Nanobody design against an Acinetobacter DUF1871 protein

The helical site on this DUF1871 domain-containing protein from Acinetobacter posed a mixed chemical problem. Leucine, isoleucine and phenylalanine side chains lay among aspartates and glutamates, so a binder had to cover nonpolar surface without stranding nearby charges away from water. All structures and effects described here were predicted, and none rests on a binding measurement.

Target sequence, possibly one domain of the protein: MNTEDKSDFFIHQLHEILLKDWDPKNIQKKPEFEDEYDSYIEDLLDIFAEENASQTQIVELLLYIEDTLSLKPNEKRAVSVADKIWQAFEEFIS

Starting nanobody: QVQLVESGGGLVQAEGSLRLSCLVSGDISIILMMGWYRQAPGKQREFVARILGGSRTKYADSVRGRFTISKDNSKKTLYLQMGSLQPEDTAVYYCRLTAFGTYWGQGTQVTVSS

A model of the two together, with the target as the first chain:
Amino acid sequence: MNTEDKSDFFIHQLHEILLKDWDPKNIQKKPEFEDEYDSYIEDLLDIFAEENASQTQIVELLLYIEDTLSLKPNEKRAVSVADKIWQAFEEFIS
Amino acid sequence: QVQLVESGGGLVQAEGSLRLSCLVSGDISIILMMGWYRQAPGKQREFVARILGGSRTKYADSVRGRFTISKDNSKKTLYLQMGSLQPEDTAVYYCRLTAFGTYWGQGTQVTVSS
Repeated sequence: MNTEDKSDFFIHQLHEILLKDWDPKNIQKKPEFEDEYDSYIEDLLDIFAEENASQTQIVELLLYIEDTLSLKPNEKRAVSVADKIWQAFEEFIS
Repeated sequence: QVQLVESGGGLVQAEGSLRLSCLVSGDISIILMMGWYRQAPGKQREFVARILGGSRTKYADSVRGRFTISKDNSKKTLYLQMGSLQPEDTAVYYCRLTAFGTYWGQGTQVTVSS
């Protein structure tokens, strides 16, 4: 798999994790909103672009977004989703 | 080591079209996001369009429906097809790339005459 294909797959994994495993707005069954979380992928990429990227930063980002959306922050979900995101990142850089 | 080289700018009449290209060269193994920004004289640089991975696009409201972003991974080239150009589109257009780090090109001038 060339580098561009690997990157495209990583972005796809992030999209799927946010939509299917995180989904704080409960939109995964509404195909017209499938890109609703795309801006949050951009925020994740900003984390990964830094040398000091950490799984804790991902947890904090997810909780911050939930608060910004006026949702009750769900720490257990944020930790579980961050773990999946971090595993995808670890696979991507292996 | 990573270089972004824009091309395709120039002078065009209103309602005309241009296609910008951005060639990615150098020792780069990972490209996560690519995009176009523009800066008109006396204004701040503003977002035009970006592509996440291979296919997830976003456009500024001012260009939606007129501009199309695309890329060709085999040529390591990002494109911006600009149609229905207006004088307010006059700006220096910059290519941006996010990998491990953020990289910018030097810009290409687009001038739309009335």

Numbering runs sequentially along each chain, with no antibody scheme. Every mutation was in the nanobody, and each variant was made from and compared with the working design, the best up to that point.

Variant 1. L52N replaced a CDR2 leucine that packed against target I11 and I41. Computed binding went down sharply, and the mutation was dropped. No reliable pose emerged, probably because a polar amide was a poor partner for the isoleucines and cost more to remove from water.

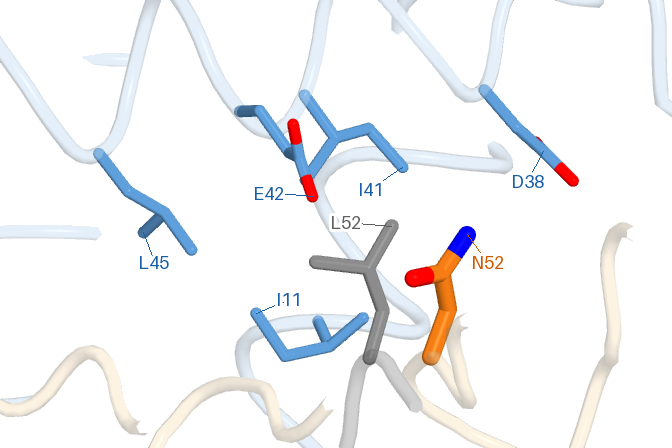
L52N is shown with target I11, D38, I41, E42 and L45; in all close-ups the old side chain is gray, the new one orange and target residues blue. Each close-up shows one of several predicted models, with close polar atoms joined by dashes; the text follows the consensus of the predictions, so the two can differ.

Variant 2. L52G removed the same leucine side chain, while R56F replaced a CDR2 arginine that lay against target H15 and D38, hydrogen-bonded to H15 and formed salt bridges with E34 and D38. The modelled interaction became much weaker, and neither mutation was kept. The complex could not be placed with confidence. Lost nonpolar packing and lost charge pairing were both plausible causes.

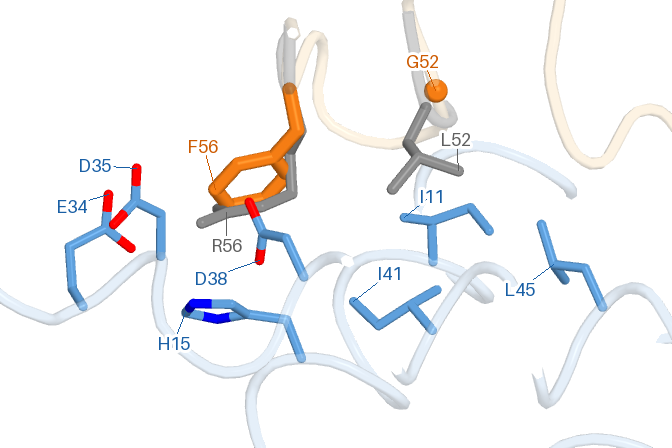
L52G and R56F are laid onto the earlier pose near target I11, H15, E34, D38 and I41.

Variant 3. G54N altered a CDR2 glycine whose backbone hydrogen-bonded to target D8, and F100Y added a hydroxyl to a CDR3 ring resting on target F48, F89, F92 and I93. The pair was expected to reduce affinity greatly and was set aside. With no dependable pose, the cause stayed open: asparagine may have crowded the loop, or the hydroxyl may have suited its nonpolar surroundings poorly.

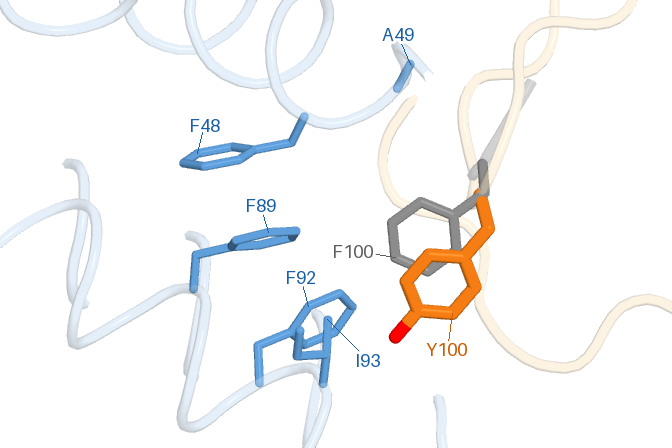
F100Y is shown with target F48, F89, F92 and I93.

Variant 4. R50N replaced a CDR2 arginine salt-bridged to target E42, and G54S added a small side chain where the backbone met target D8. Computed binding went up, and this became the working design. S54 kept the backbone bond, added a side-chain hydrogen bond to D8 and packed on target E4. N50 hydrogen-bonded to E42, which also gained a salt bridge from nanobody K58. Nanobody M33 and L52 reached target L45, while R56 lost its bonds to H15 and E34, and N73 left E4. The serine hydroxyl was a plausible source of the gain, though this variant alone could not establish that.

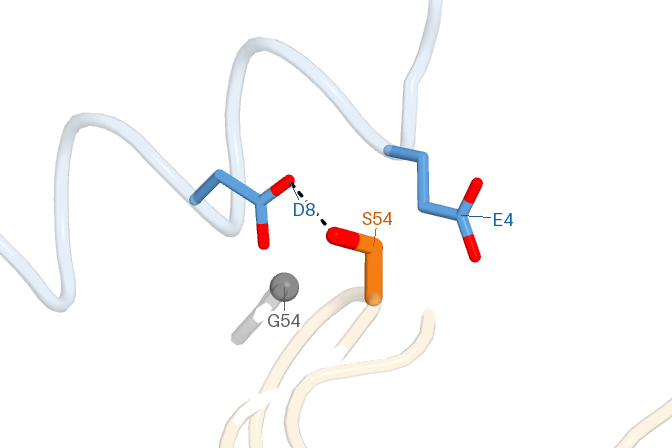
G54S is shown with target E4 and D8.

Variant 5. G53N and T98S changed CDR2 and CDR3 residues that only grazed the target, the first at D8 and I11, the second at L45, D46 and A49. K58G removed the CDR2 lysine paired with target E42. Together they made the modelled interaction far weaker and were discarded. No trustworthy pose remained. The lost salt bridge or crowding at position 53 could have been responsible.

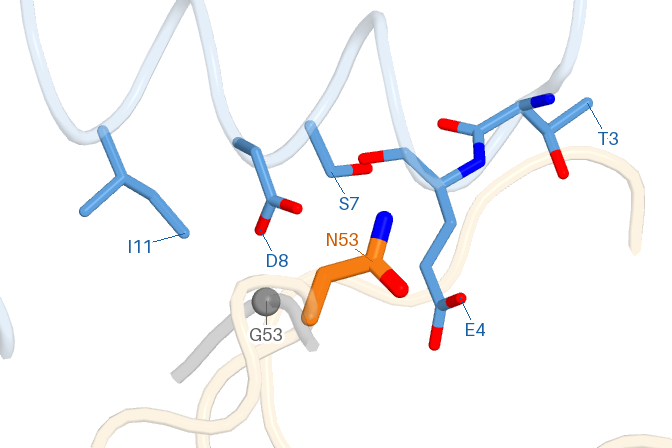
G53N is laid onto the earlier pose beside target S7, D8 and I11.

Variant 6. L52F enlarged the leucine, which at this stage packed on target I41, E42 and L45. Computed binding stayed about level, so the working design kept leucine. The ring held those contacts and also reached target I11 and D38. Nanobody K58 and N73 gained packing on target E42 and E4, respectively, but S54 lost its E4 packing and its side-chain bond to D8. Gains and losses may have cancelled.

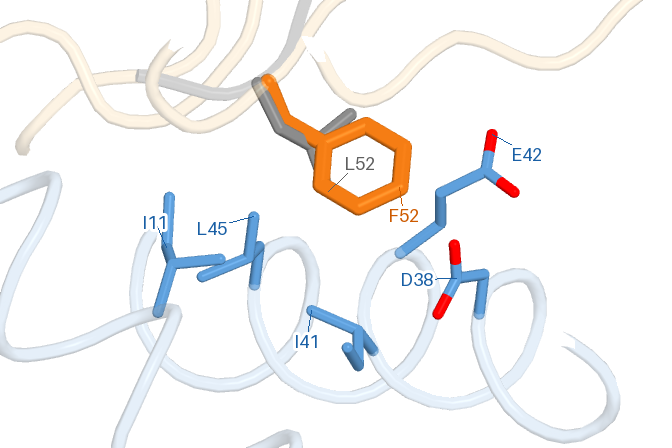
L52F is shown among target I11, D38, I41, E42 and L45.

Variant 7. N50R restored arginine in place of the asparagine hydrogen-bonded to target E42. It was expected to enhance affinity and was carried forward. R50 both packed on E42 and formed a salt bridge with it, probably a better match for the carboxylate than a neutral amide. Nanobody L32 gained target S7, while K58 gave up its salt bridge and L52 left target L45. The working design now differed from the start only by G54S, which credited the serine with the net predicted gain.

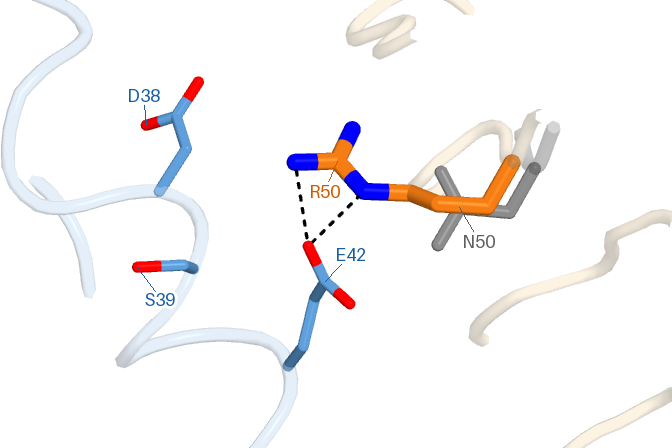
N50R is shown with target D38, S39 and E42.

Variant 8. G53L and T98I put larger nonpolar side chains at the positions that brushed target D8 and I11, and target L45, D46 and A49, respectively. Computed binding fell steeply, and the working design stood. The prediction gave no convincing pose. Glycine may have been needed for close approach or for the shape of CDR2, but the two mutations could not be separated here.

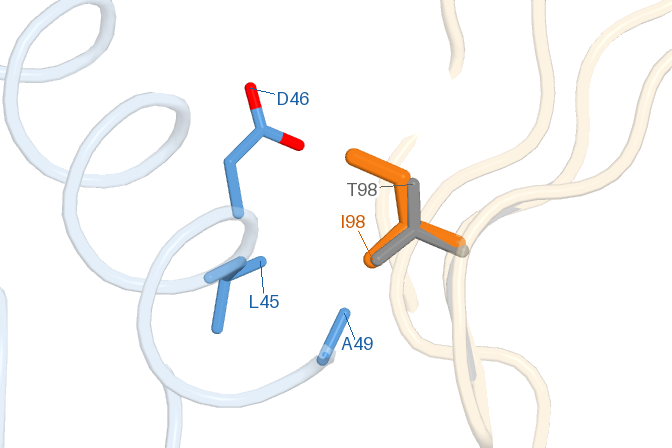
T98I is laid onto the earlier pose near target L45, D46 and A49.

Variant 9. K58R replaced a lysine by then only skimming target S39 and E42, and F100L shrank the ring packed on target F92 and I93. G101R changed a CDR3 glycine that shared a backbone hydrogen bond with target A49. The modelled interaction got stronger, and all three were adopted. R58 formed a salt bridge with E42, whereas L100 kept only I93 and R101 hardly met A49. Nanobody L32 gained target F10, and framework K71 paired with target E4. Better charge pairing may have outweighed the thinner CDR3 contacts, although no mutation was tested alone.

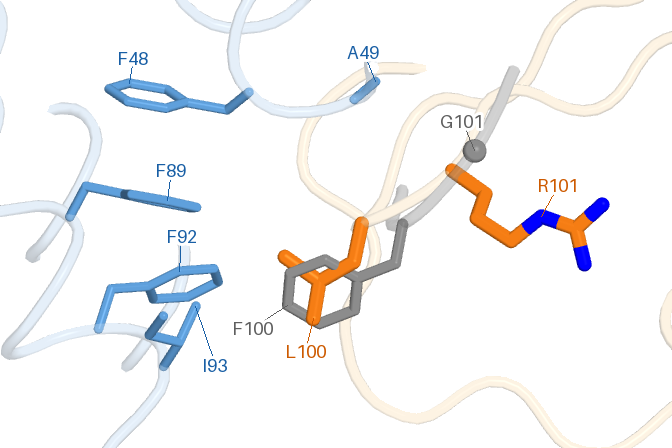
F100L and G101R are shown with target F48, A49, F92 and I93.

Variant 10. R56L replaced the arginine that still formed a salt bridge with target D38. The predicted affinity was essentially unchanged, and R56 was retained. Leucine made no lasting contact with the target, suggesting that this salt bridge contributed little, perhaps because water competed for both charges.

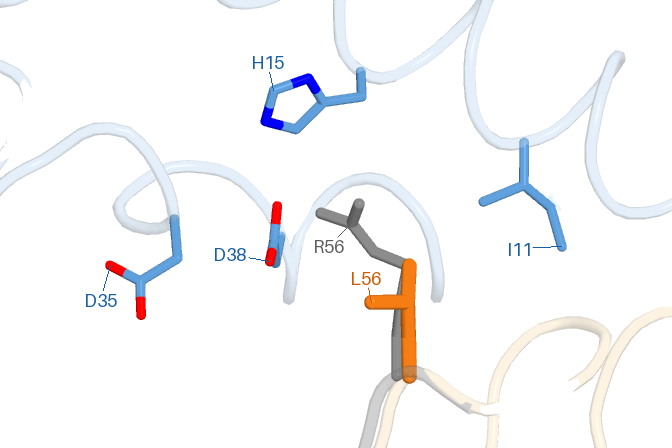
R56L is shown with target I11, H15, D35 and D38.

Variant 11. L52F was tried on the newer working design, where the leucine packed on target I11 and I41. Computed binding went down by a wide margin, so leucine stayed. F52 kept both contacts and added target E42, nanobody R58 reached target S39, and S54 lost its packing on target E4. These contacts did not explain the drop. Since the ring had been tolerated beside N50 and K58, the arginines now at those positions may have left it less room.

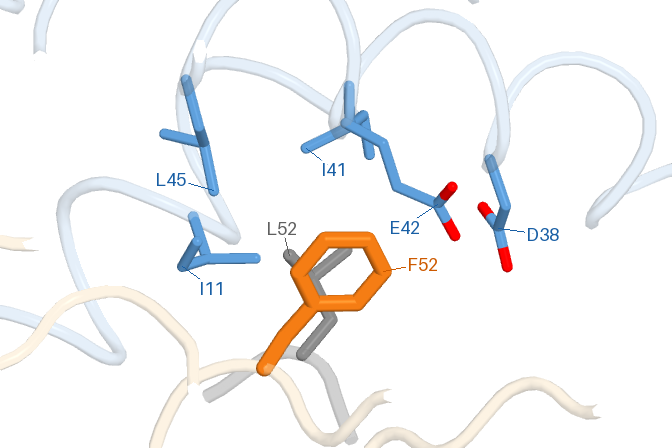
L52F is shown with target I11, I41, E42 and L45.

Variant 12. L52F, again at target I11 and I41, was combined with L100Y, which replaced the leucine resting on target I93. A large reduction in affinity was expected, and both were rejected. F52 packed on I11, I41 and E42, while Y100 left I93 and only brushed target F48, A49 and E50. L52F had caused a large loss alone in this background, so the tyrosine's share was unclear.

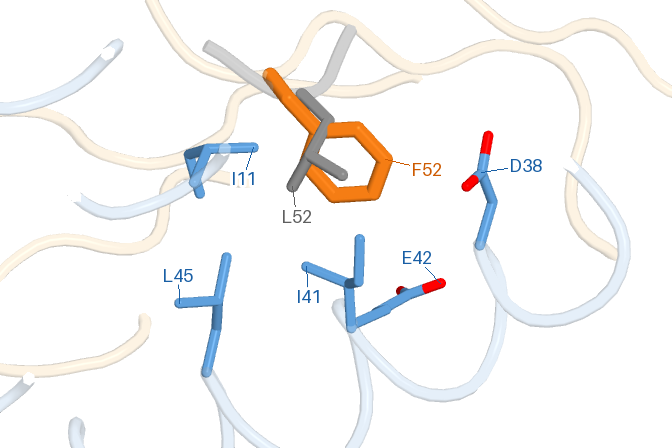
L52F is shown beside target I11, D38, I41 and E42.

Variant 13. L32F enlarged a CDR1 leucine nestled against target S7, F10, L45 and F92, and G53Y put a ring on the glycine near target D8 and I11. The modelled interaction weakened drastically, and neither was taken forward. No binding arrangement could be trusted. Either ring might have been too bulky for its place.

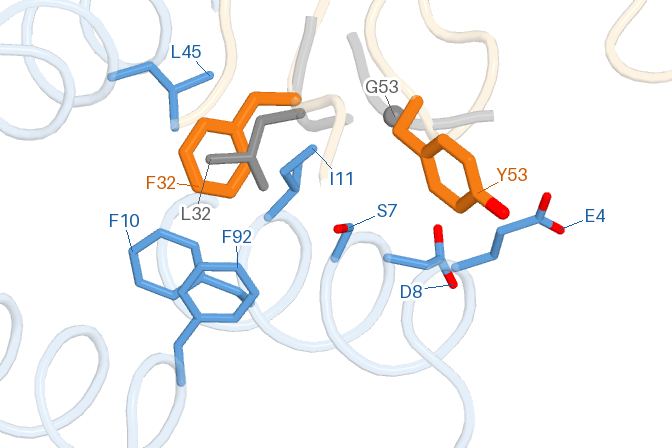
L32F and G53Y are shown with target S7, D8, F10, I11, L45 and F92.

Variant 14. G53D introduced a negative charge near target D8 and I11, and L100N made the side chain against target I93 polar. Computed binding dropped heavily, leaving the working design as it was. The pose was uncertain. Repulsion from D8 or lost nonpolar contact could have contributed, but neutral replacements of G53 had also accompanied large losses, hinting at a constraint of space or backbone shape.

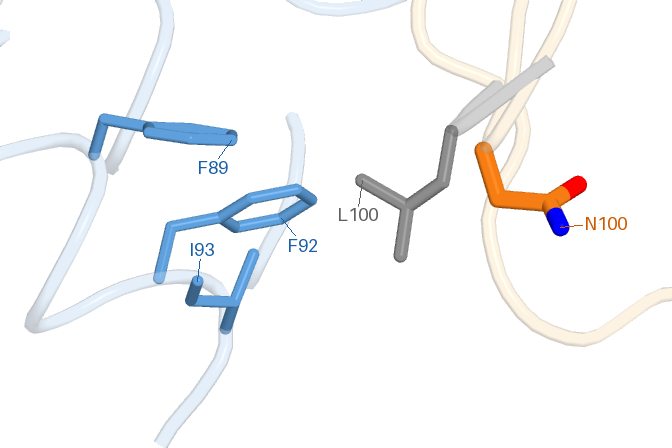
L100N is laid onto the earlier pose with target F89, F92 and I93.

Variant 15. L32K replaced the leucine lying against target S7, F10, L45 and F92 with a positively charged residue. This was expected to reduce affinity severely and was not kept. No credible complex was obtained. Despite the acidic residues around the site, lysine here probably meant burying a charge among nonpolar side chains.

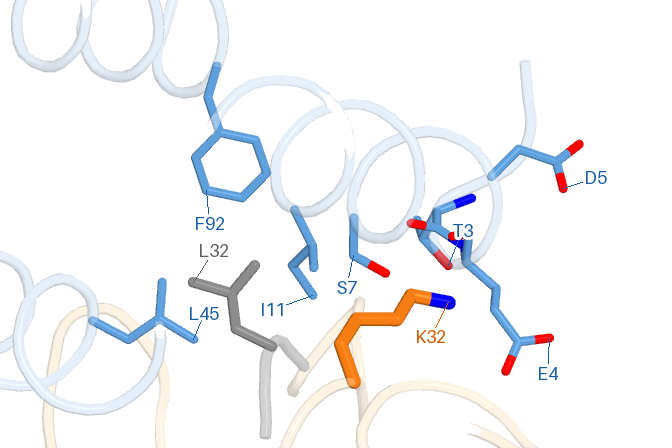
L32K is laid onto the earlier pose near target S7, I11, L45 and F92.

Variant 16. I30L reshaped a CDR1 side chain packed on target T3, K6, S7 and F92, and T98I replaced the threonine that now packed on target L45. The modelled interaction grew stronger, and both were kept. L30 retained all but S7, and I98 stayed on L45. Nanobody M33 lost target E42 and L45, and L100 lost I93. The contacts offered no clear explanation, though isoleucine may have matched L45 better than a hydroxyl-bearing threonine. Its acceptance here made G53L the likelier cause of the loss in variant 8.

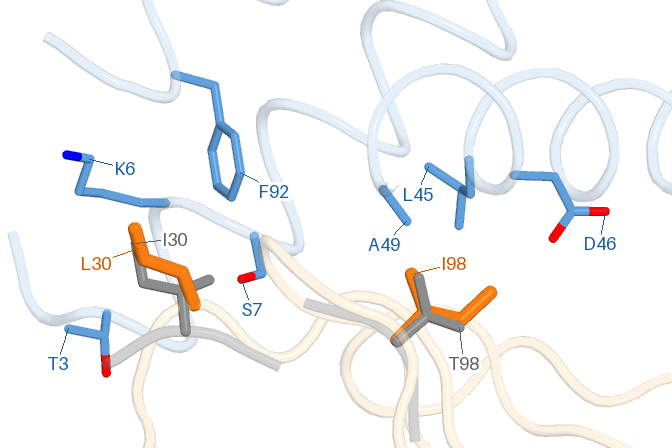
I30L and T98I are shown with target T3, K6, S7, L45 and F92.

Variant 16 was the best design overall, carrying I30L, G54S, K58R, T98I, F100L and G101R. Its interface was confidently modelled, and its predicted binding was far stronger than that of the start.

Final nanobody: QVQLVESGGGLVQAEGSLRLSCLVSGDISLILMMGWYRQAPGKQREFVARILGSSRTRYADSVRGRFTISKDNSKKTLYLQMGSLQPEDTAVYYCRLIALRTYWGQGTQVTVSS

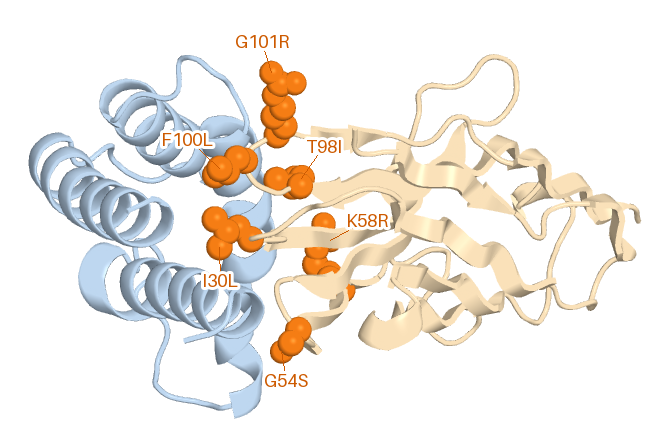
The final complex is shown with the target pale blue, the nanobody pale orange and side chains that differ from the start as orange spheres.

The predictions favored aliphatic side chains over the nonpolar part of this target. Nanobody L32 covered target F10, I11, L45 and F92, and L52 covered I11 and I41. Leucine at 30 against target F92 and isoleucine at 98 against L45 extended this cover, with support only as a pair.

For the acidic residues, the predictions favored a small hydrogen-bond donor, serine, at nanobody position 54 beside target D8, and arginine at 50 facing target E42. R58 also paired with E42, and nanobody K71 and R96 paired with target E4 and D46, though their separate contributions were not tested. The salt bridge from position 56 appeared dispensable, and position 100 did not require a ring.

The predictions argued against a charge at nanobody position 32 and against asparagine at 52, where phenylalanine was at best neutral. Glycine remained the safest choice at 53, since every variant that replaced it lost much of its computed binding, although each also carried other mutations.